Researcher: The site on this DUF4156 domain-containing protein from an unclassified Bacteriovorax is mostly strands, with hydrophobic side chains scattered among charged ones. How does a nanobody cover the former while satisfying the latter?

The target: MKTLTLSILAVLTLTSCAVSKTKLTAQGDKIKVVHKKPSKCSAVVSVIGENDEGVLDLATNHARNLAGEKSANTLHVTDEVSHGSKWRVHATGYICK

The starting nanobody: QVQLQESGGGLVQAGGSLRLSCAASAALSSIYEMGWYRQAPGKERAAAAAANINGGTYAADSVKGRFTISRDNAKNTVYLQMNSLKPEDTAVYYCAAAESPRRGYRYWGQGTQVTVSS

Backbone model:
């Protein structure tokens, strides 16, 4: 009984960690997503966002979080590639005034 | 620092096939993602296919079912098999490597020309 409870909790925490990389951070939530190269902006990072659960927007949110770590305020999504439910978003983070 | 060298480009008739190769200076098992990008005249460089360190392969919609990315870890080489080629596949093809999702594609080859005649 106690060992089964511990195992269930460990599985739940691992699942939460996987989901949390696509849950927007405070910095990620502030990032505007664009699909054309923004003008009068400085590129600060190139990132790859991921989601394996069939949802492109969650891969984009992961990319927003990664760009937010470098203080980007704008994310230019350059490419979206996939296989089945697995998405990869290639993007460049910018600081725009 | 990763150095990349493409080969295998050339002229091919529509409907034909080519296989591009990309030799890497670092073990493929240490590279988060390898990709093939292409740039047609007057267009922005765009991803065609990618291969992840965990064995996943990915493609852009425009090439799904026609292009297959693969790797040979023993030769430190990534391949792009291109089948059912169309004139719109004409481009310079670049191999690229990403160290991590946080740093994206930082290493690029010199490119190899693929020309598909009608």

Modeller: Initially, binder Tyr32, Glu33, Pro101 and Tyr105 surround target Ile48, while CDR2 and CDR3 make backbone hydrogen bonds to separate strands. Numbering is sequential along each chain, not an antibody scheme. All structures and binding changes here are computed, not measured in a lab.

Researcher: Would Tyr32Arg with Tyr58His make the binder worse or better?

Modeller: Far worse, in the prediction. Binder Tyr32 hydrogen-bonds to target Glu50, while Tyr58 lies across target Val81, Ser82, Lys86 and Arg88. The mutant cannot be placed reliably. Losing both tyrosines plausibly removes too much contact surface, but their effects cannot be separated.

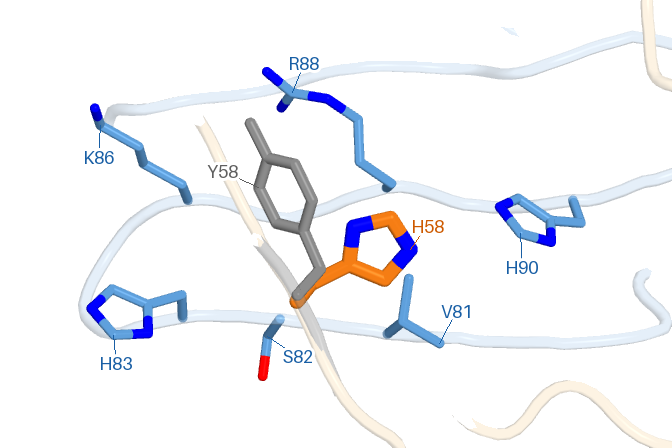
Tyr58His, with the old side chain gray, the new one orange, and target residues including Val81 and Arg88 blue. The close-ups each come from a single predicted structure, whose polar contacts are dashed; the discussion ignores those that don't recur across predictions.

Researcher: What is the binding outcome of Thr57Leu with Tyr105Phe?

Modeller: No meaningful predicted shift, so the start remains the best design so far. Either residue at binder position 57 only grazes target His83. Phe105 covers target Ile48 and His90 as tyrosine does, suggesting the hydroxyl is dispensable in this design.

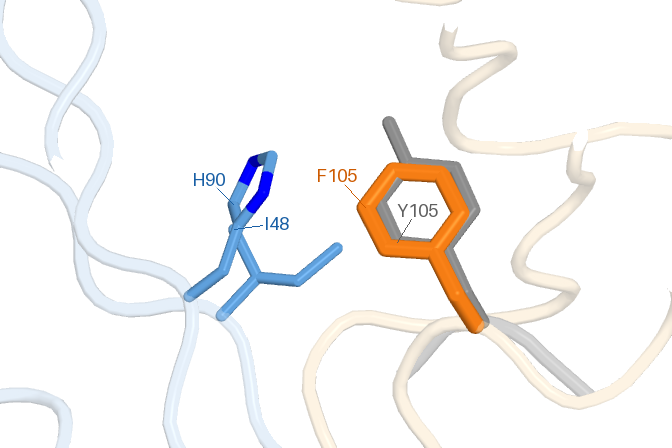
Tyr105Phe with target Ile48 and His90.

Researcher: Does Tyr58Pro with Ala59Gly make a weaker binder?

Modeller: Yes, much weaker by prediction, with no dependable placement. Binder Ala59 pairs its backbone with target Ser82. Proline removes the neighbouring aromatic ring and glycine adds flexibility, which together may disrupt that pairing.

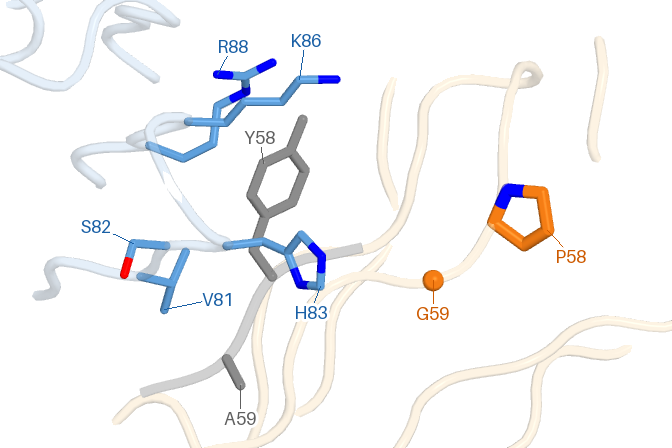
Tyr58Pro and Ala59Gly with target Val81, Ser82 and Arg88.

Researcher: Should I expect Glu33Tyr with Gly104Ala to boost binding?

Modeller: No, expect a steep decline. Binder Glu33 hydrogen-bonds to target His90, and Gly104 to the backbone of target Ser46. Added bulk could disturb either, though the new arrangement is too uncertain to tell.

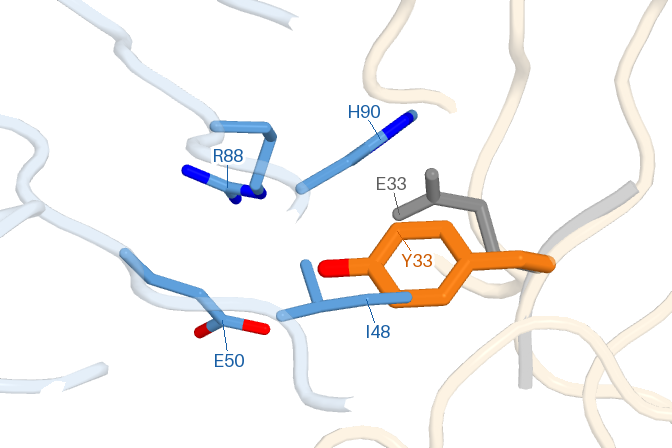
Glu33Tyr with target Ile48 and His90.

Researcher: Is Glu33Tyr with Arg103Ser better or worse than the start?

Modeller: Far worse as modelled, with no settled binding mode. Binder Arg103 only brushes target Ser46, so suspicion falls more on losing the Glu33 carboxylate beside target His90.

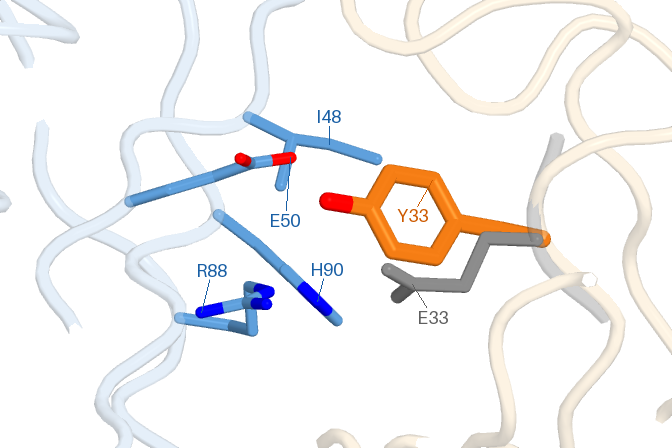
Glu33Tyr with target Glu50, Arg88 and His90.

Researcher: What comes of Tyr58Asp with Gly104Met?

Modeller: A large predicted reduction, leaving the new contacts unknown. Aspartate might seem suited to target Lys86 and Arg88, but it lacks the ring's reach across target Val81. Methionine may also crowd the backbone bond to target Ser46.

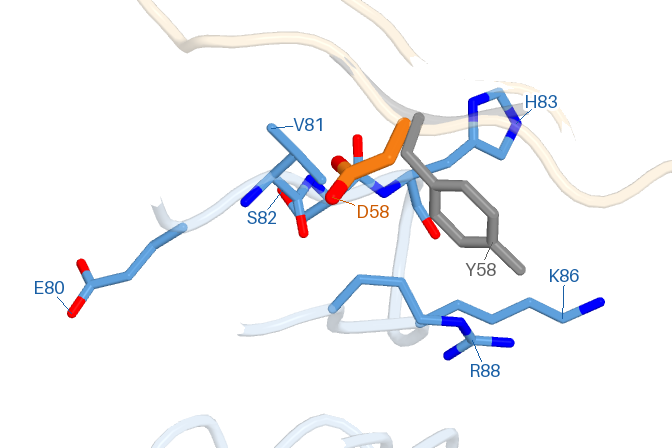
Tyr58Asp with target Val81, Lys86 and Arg88.

Researcher: Would Arg102Tyr with Gly104Asp weaken binding?

Modeller: Yes, predicted binding falls sharply, and no trustworthy complex emerges. Binder Arg102 rests against target Leu66 and forms a salt bridge with target Glu69. Tyrosine cannot supply that charge, and aspartate may fit poorly in glycine's place.

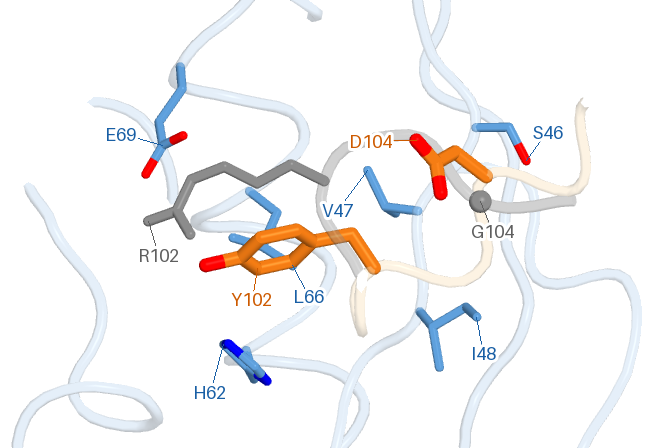
Arg102Tyr and Gly104Asp with target Ser46, Leu66 and Glu69.

Researcher: Is a boost likely from Ala98Tyr with Gly104Tyr?

Modeller: No, expect a large decline. Binder Ala98 sits at the fringe of target Ile48, and Gly104 against target Ser46. Two rings may overfill this region, although the mutant's position is unresolved.

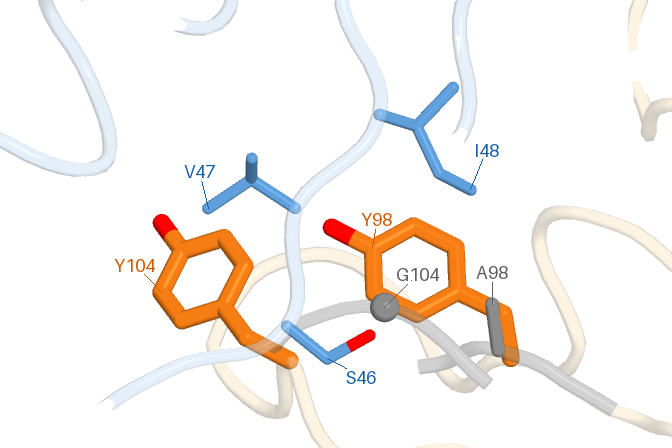
Gly104Tyr and Ala98Tyr with target Ser46, Val47 and Ile48.

Researcher: Would Glu33Tyr with Ala98Ser help or hurt?

Modeller: It is predicted to hurt badly, with no clear docking. Binder Ala98 makes little contact to lose, so replacing Glu33, a hydrogen-bond partner of target His90, is again the likelier cause.

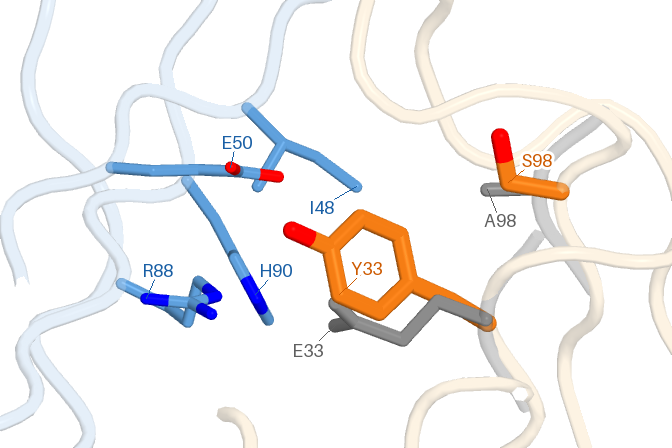
Glu33Tyr and Ala98Ser with target Ile48 and His90.

Researcher: What happens to binding with Tyr32Leu and Arg103Ile?

Modeller: A large computed reduction, without a credible bound structure. Leucine remains hydrophobic enough for target Ile48 but cannot hydrogen-bond to target Glu50. Isoleucine replaces a marginal contact with target Ser46, though its branching could alter the loop.

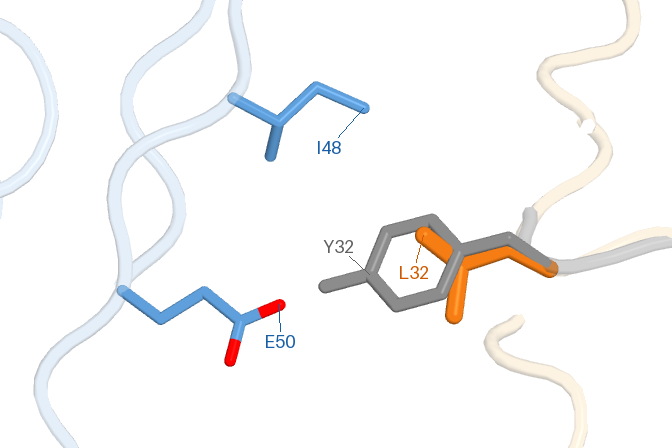
Tyr32Leu with target Ile48 and Glu50.

Researcher: Is the binder weaker with Ala59Tyr and Arg103Leu?

Modeller: Not weaker; predicted stronger, in fact, and this becomes the best design so far. Binder Tyr59 keeps the backbone bond to target Ser82, and Leu103 still only skims target Ser46. The new hydrogen bonds run from binder Thr57 to target His83. CDR2 may be settling more favorably, but neither mutation can be credited alone.

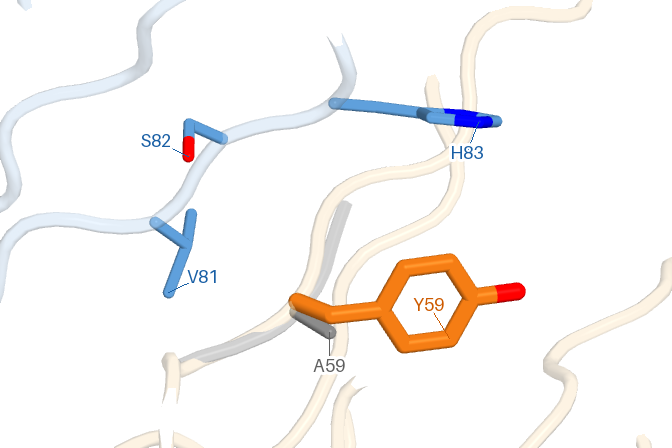
Ala59Tyr with target Val81, Ser82 and His83.

Researcher: From there, should Glu33Tyr with Leu103Arg boost binding?

Modeller: No, expect a severe decline, with the complex left ill-defined. In the best design so far, binder Glu33 also forms a salt bridge with target Arg88. Losing that charge probably matters more than restoring the peripheral arginine.

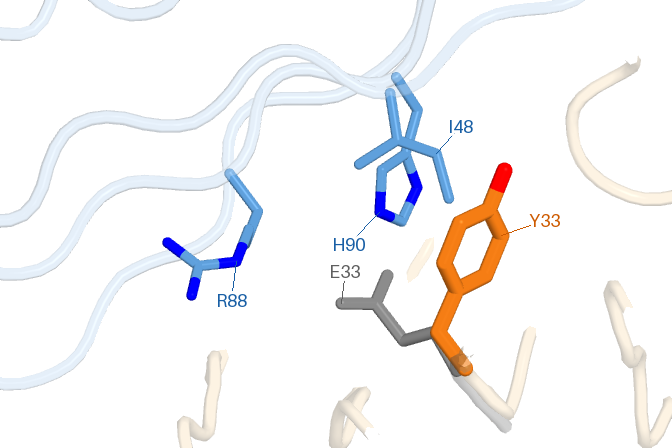
Glu33Tyr with target Ile48, Arg88 and His90.

Researcher: Would Gly55Ala with Tyr58Met make binding worse or better?

Modeller: Better, by prediction, and both join Tyr59 and Leu103 in the best design so far. Binder Ala55 meets target Lys86, where glycine has no lasting contact. Met58 keeps target Val81, Ser82 and Arg88 covered, giving up tyrosine's contact with Lys86 and hydrogen bond to Arg88. Binder Tyr32 now bonds to that arginine, while Thr57 loses a bond to target His83. Flexible methionine seems to preserve the hydrophobic cover while alanine takes over the lysine.

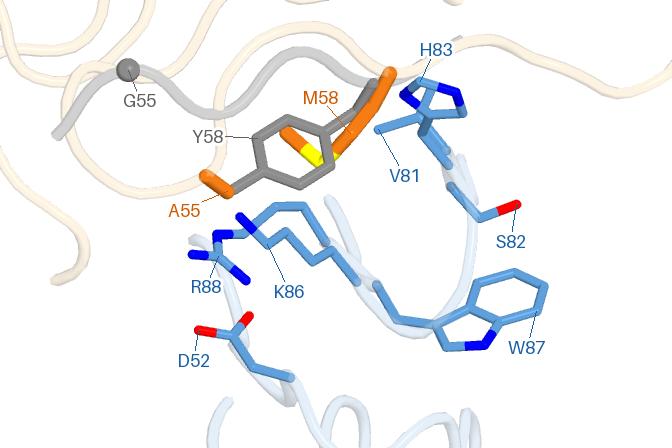
Tyr58Met and Gly55Ala with target Val81, Lys86 and Arg88.

Researcher: What is the outcome of Ala55His with Pro101Thr?

Modeller: A reduction in modelled binding. Binder His55 adds a hydrogen bond to target Asp52, and Thr101 keeps the backbone bond to target Ile48 while touching target His62. These contacts do not explain the drop; losing proline's rigidity is one possibility.

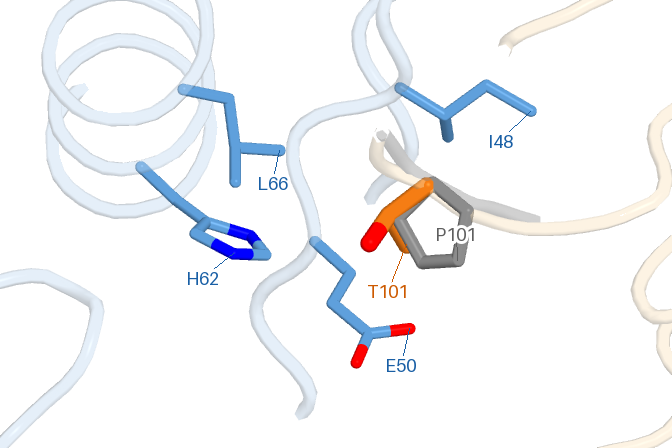
Pro101Thr with target Ile48 and His62.

Researcher: Does Pro101Tyr with Leu103His weaken the binder?

Modeller: Not weaker, just about equivalent in the prediction, so neither is kept. Binder Tyr101 spreads over target Ile48, Glu50, His62 and Leu66, while His103 stays peripheral. Binder Tyr105 loses its backbone bond to target Ser46, perhaps offsetting the added surface. Proline itself appears not to be essential.

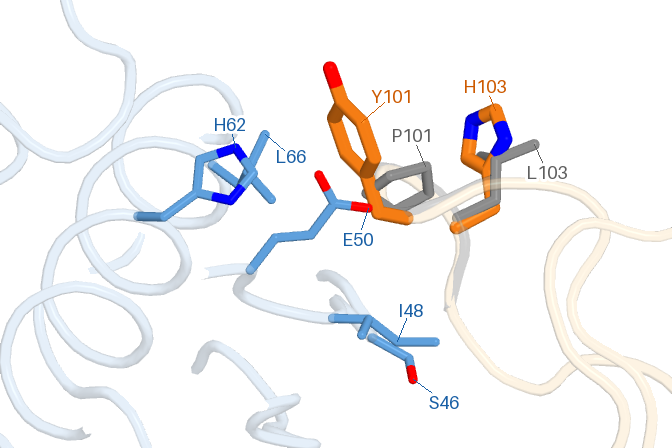
Pro101Tyr and Leu103His with target Ser46, Ile48 and Leu66.

Researcher: Should I expect a gain from Met58Tyr with Tyr105Phe?

Modeller: No, expect a large decline, with no reliable placement. Binder Met58 covers target Val81, and Tyr105 covers target Ile48 and His90. Both replacements make those contacts in earlier designs, so the loss is unexplained. Tyrosine may suit position 58 less once Ala55 and Tyr59 are present.

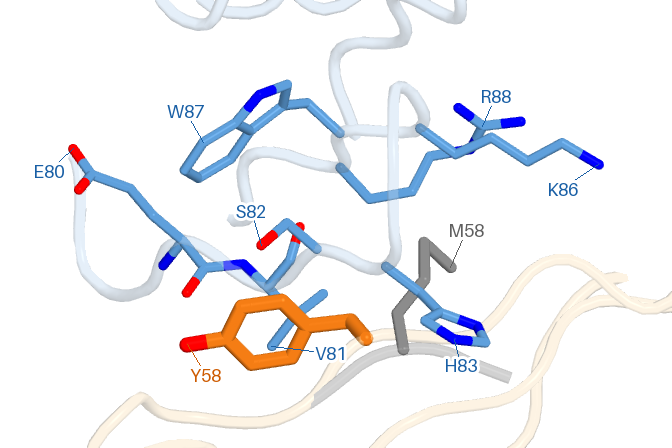
Met58Tyr with target Val81, Lys86 and Arg88.

Researcher: Is binding better or worse with Leu103Ile and Gly104Phe?

Modeller: Far worse, as computed. Binder Ile103 remains marginal, and Phe104 keeps the backbone bond to target Ser46 while leaning against it. However, hydrogen bonds from binder Tyr105 to target Ser46 and from binder Tyr32 to target Arg88 disappear, suggesting that the ring is accommodated at the wider interface's expense.

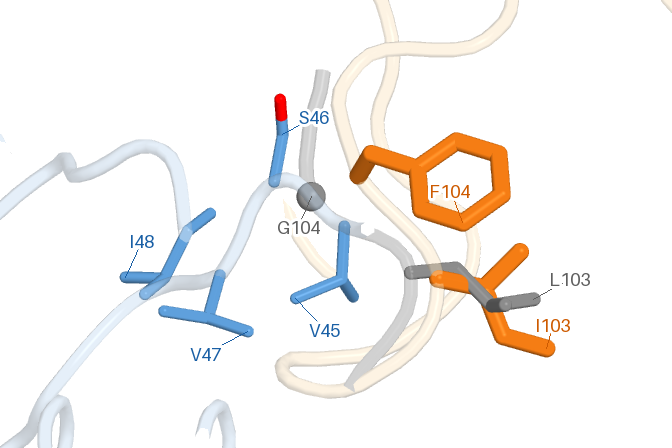
Gly104Phe and Leu103Ile with target Val45, Ser46 and Ile48.

Researcher: What does Ala55Val with Tyr59Ile do?

Modeller: It reduces predicted binding. Binder Val55 reaches target His83 and Arg88 as well as Lys86, and binder Asn54 and Pro101 gain contacts. Yet Ile59 loses the backbone pairing with target Ser82, and binder Lys64 loses its bond to that serine too. The added contacts apparently cannot replace that anchor.

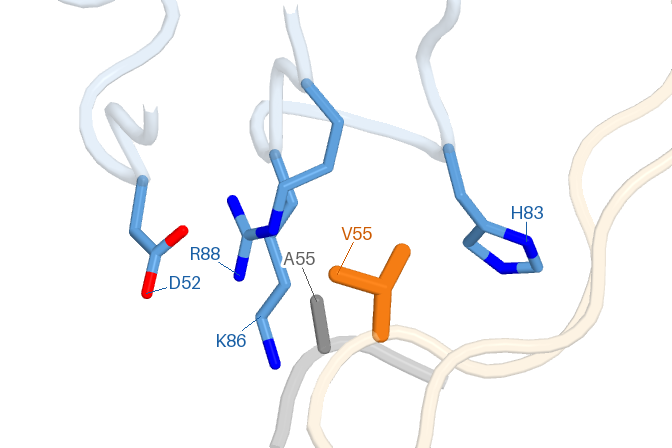
Ala55Val with target His83, Lys86 and Arg88.

Researcher: Would Glu33Tyr with Arg102Ser give a weaker binder?

Modeller: Yes, far weaker by prediction, with no convincing bound arrangement. The mutations remove the charged partners of target His90 and Glu69, and either loss could contribute.

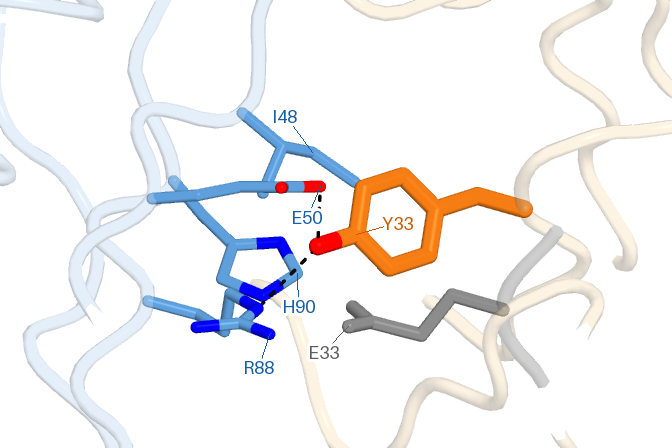
Glu33Tyr with target Ile48, Glu50 and His90.

Researcher: Which design is best overall?

Modeller: The one carrying Gly55Ala, Tyr58Met, Ala59Tyr and Arg103Leu. It is predicted to bind far better than the start, with a confidently modelled interface.

Its sequence: QVQLQESGGGLVQAGGSLRLSCAASAALSSIYEMGWYRQAPGKERAAAAAANINAGTMYADSVKGRFTISRDNAKNTVYLQMNSLKPEDTAVYYCAAAESPRLGYRYWGQGTQVTVSS

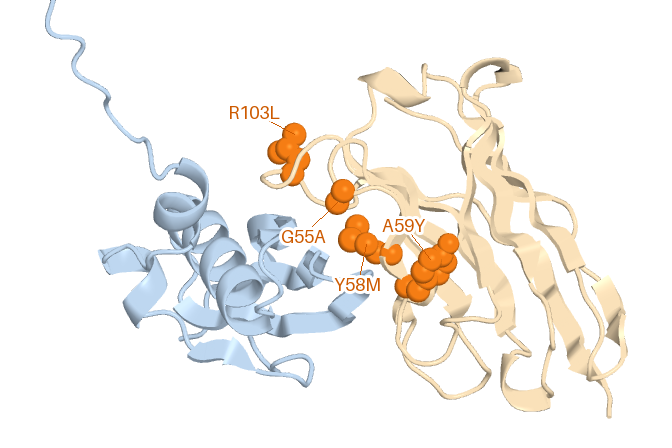
The final complex, target pale blue and binder pale orange, with side chains that differ from the start as orange spheres.

Researcher: What does this target want from a binder?

Modeller: The predictions favor backbone hydrogen bonds along two strands: binder Thr57 and Tyr59 with target His83 and Ser82, and binder Pro101, Gly104 and Tyr105 with target Ile48 and Ser46. They favor aromatic cover of target Ile48 from binder positions 32 and 105, with a hydroxyl at 32 for target Glu50 and Arg88. Binder Glu33 and Tyr37 supply polar partners for target His90, and binder Arg102 a positive charge for target Glu69. In CDR2, small Ala55 with flexible, hydrophobic Met58 is the favored pair.

They argue against tyrosine at binder position 33, any side chain at 104, and losing the bonds to target Ser82. Those warnings are inferred from paired mutations, and a residue tolerated in one design may not be in another. Extra contact is not expected to help when it costs the existing backbone bonds.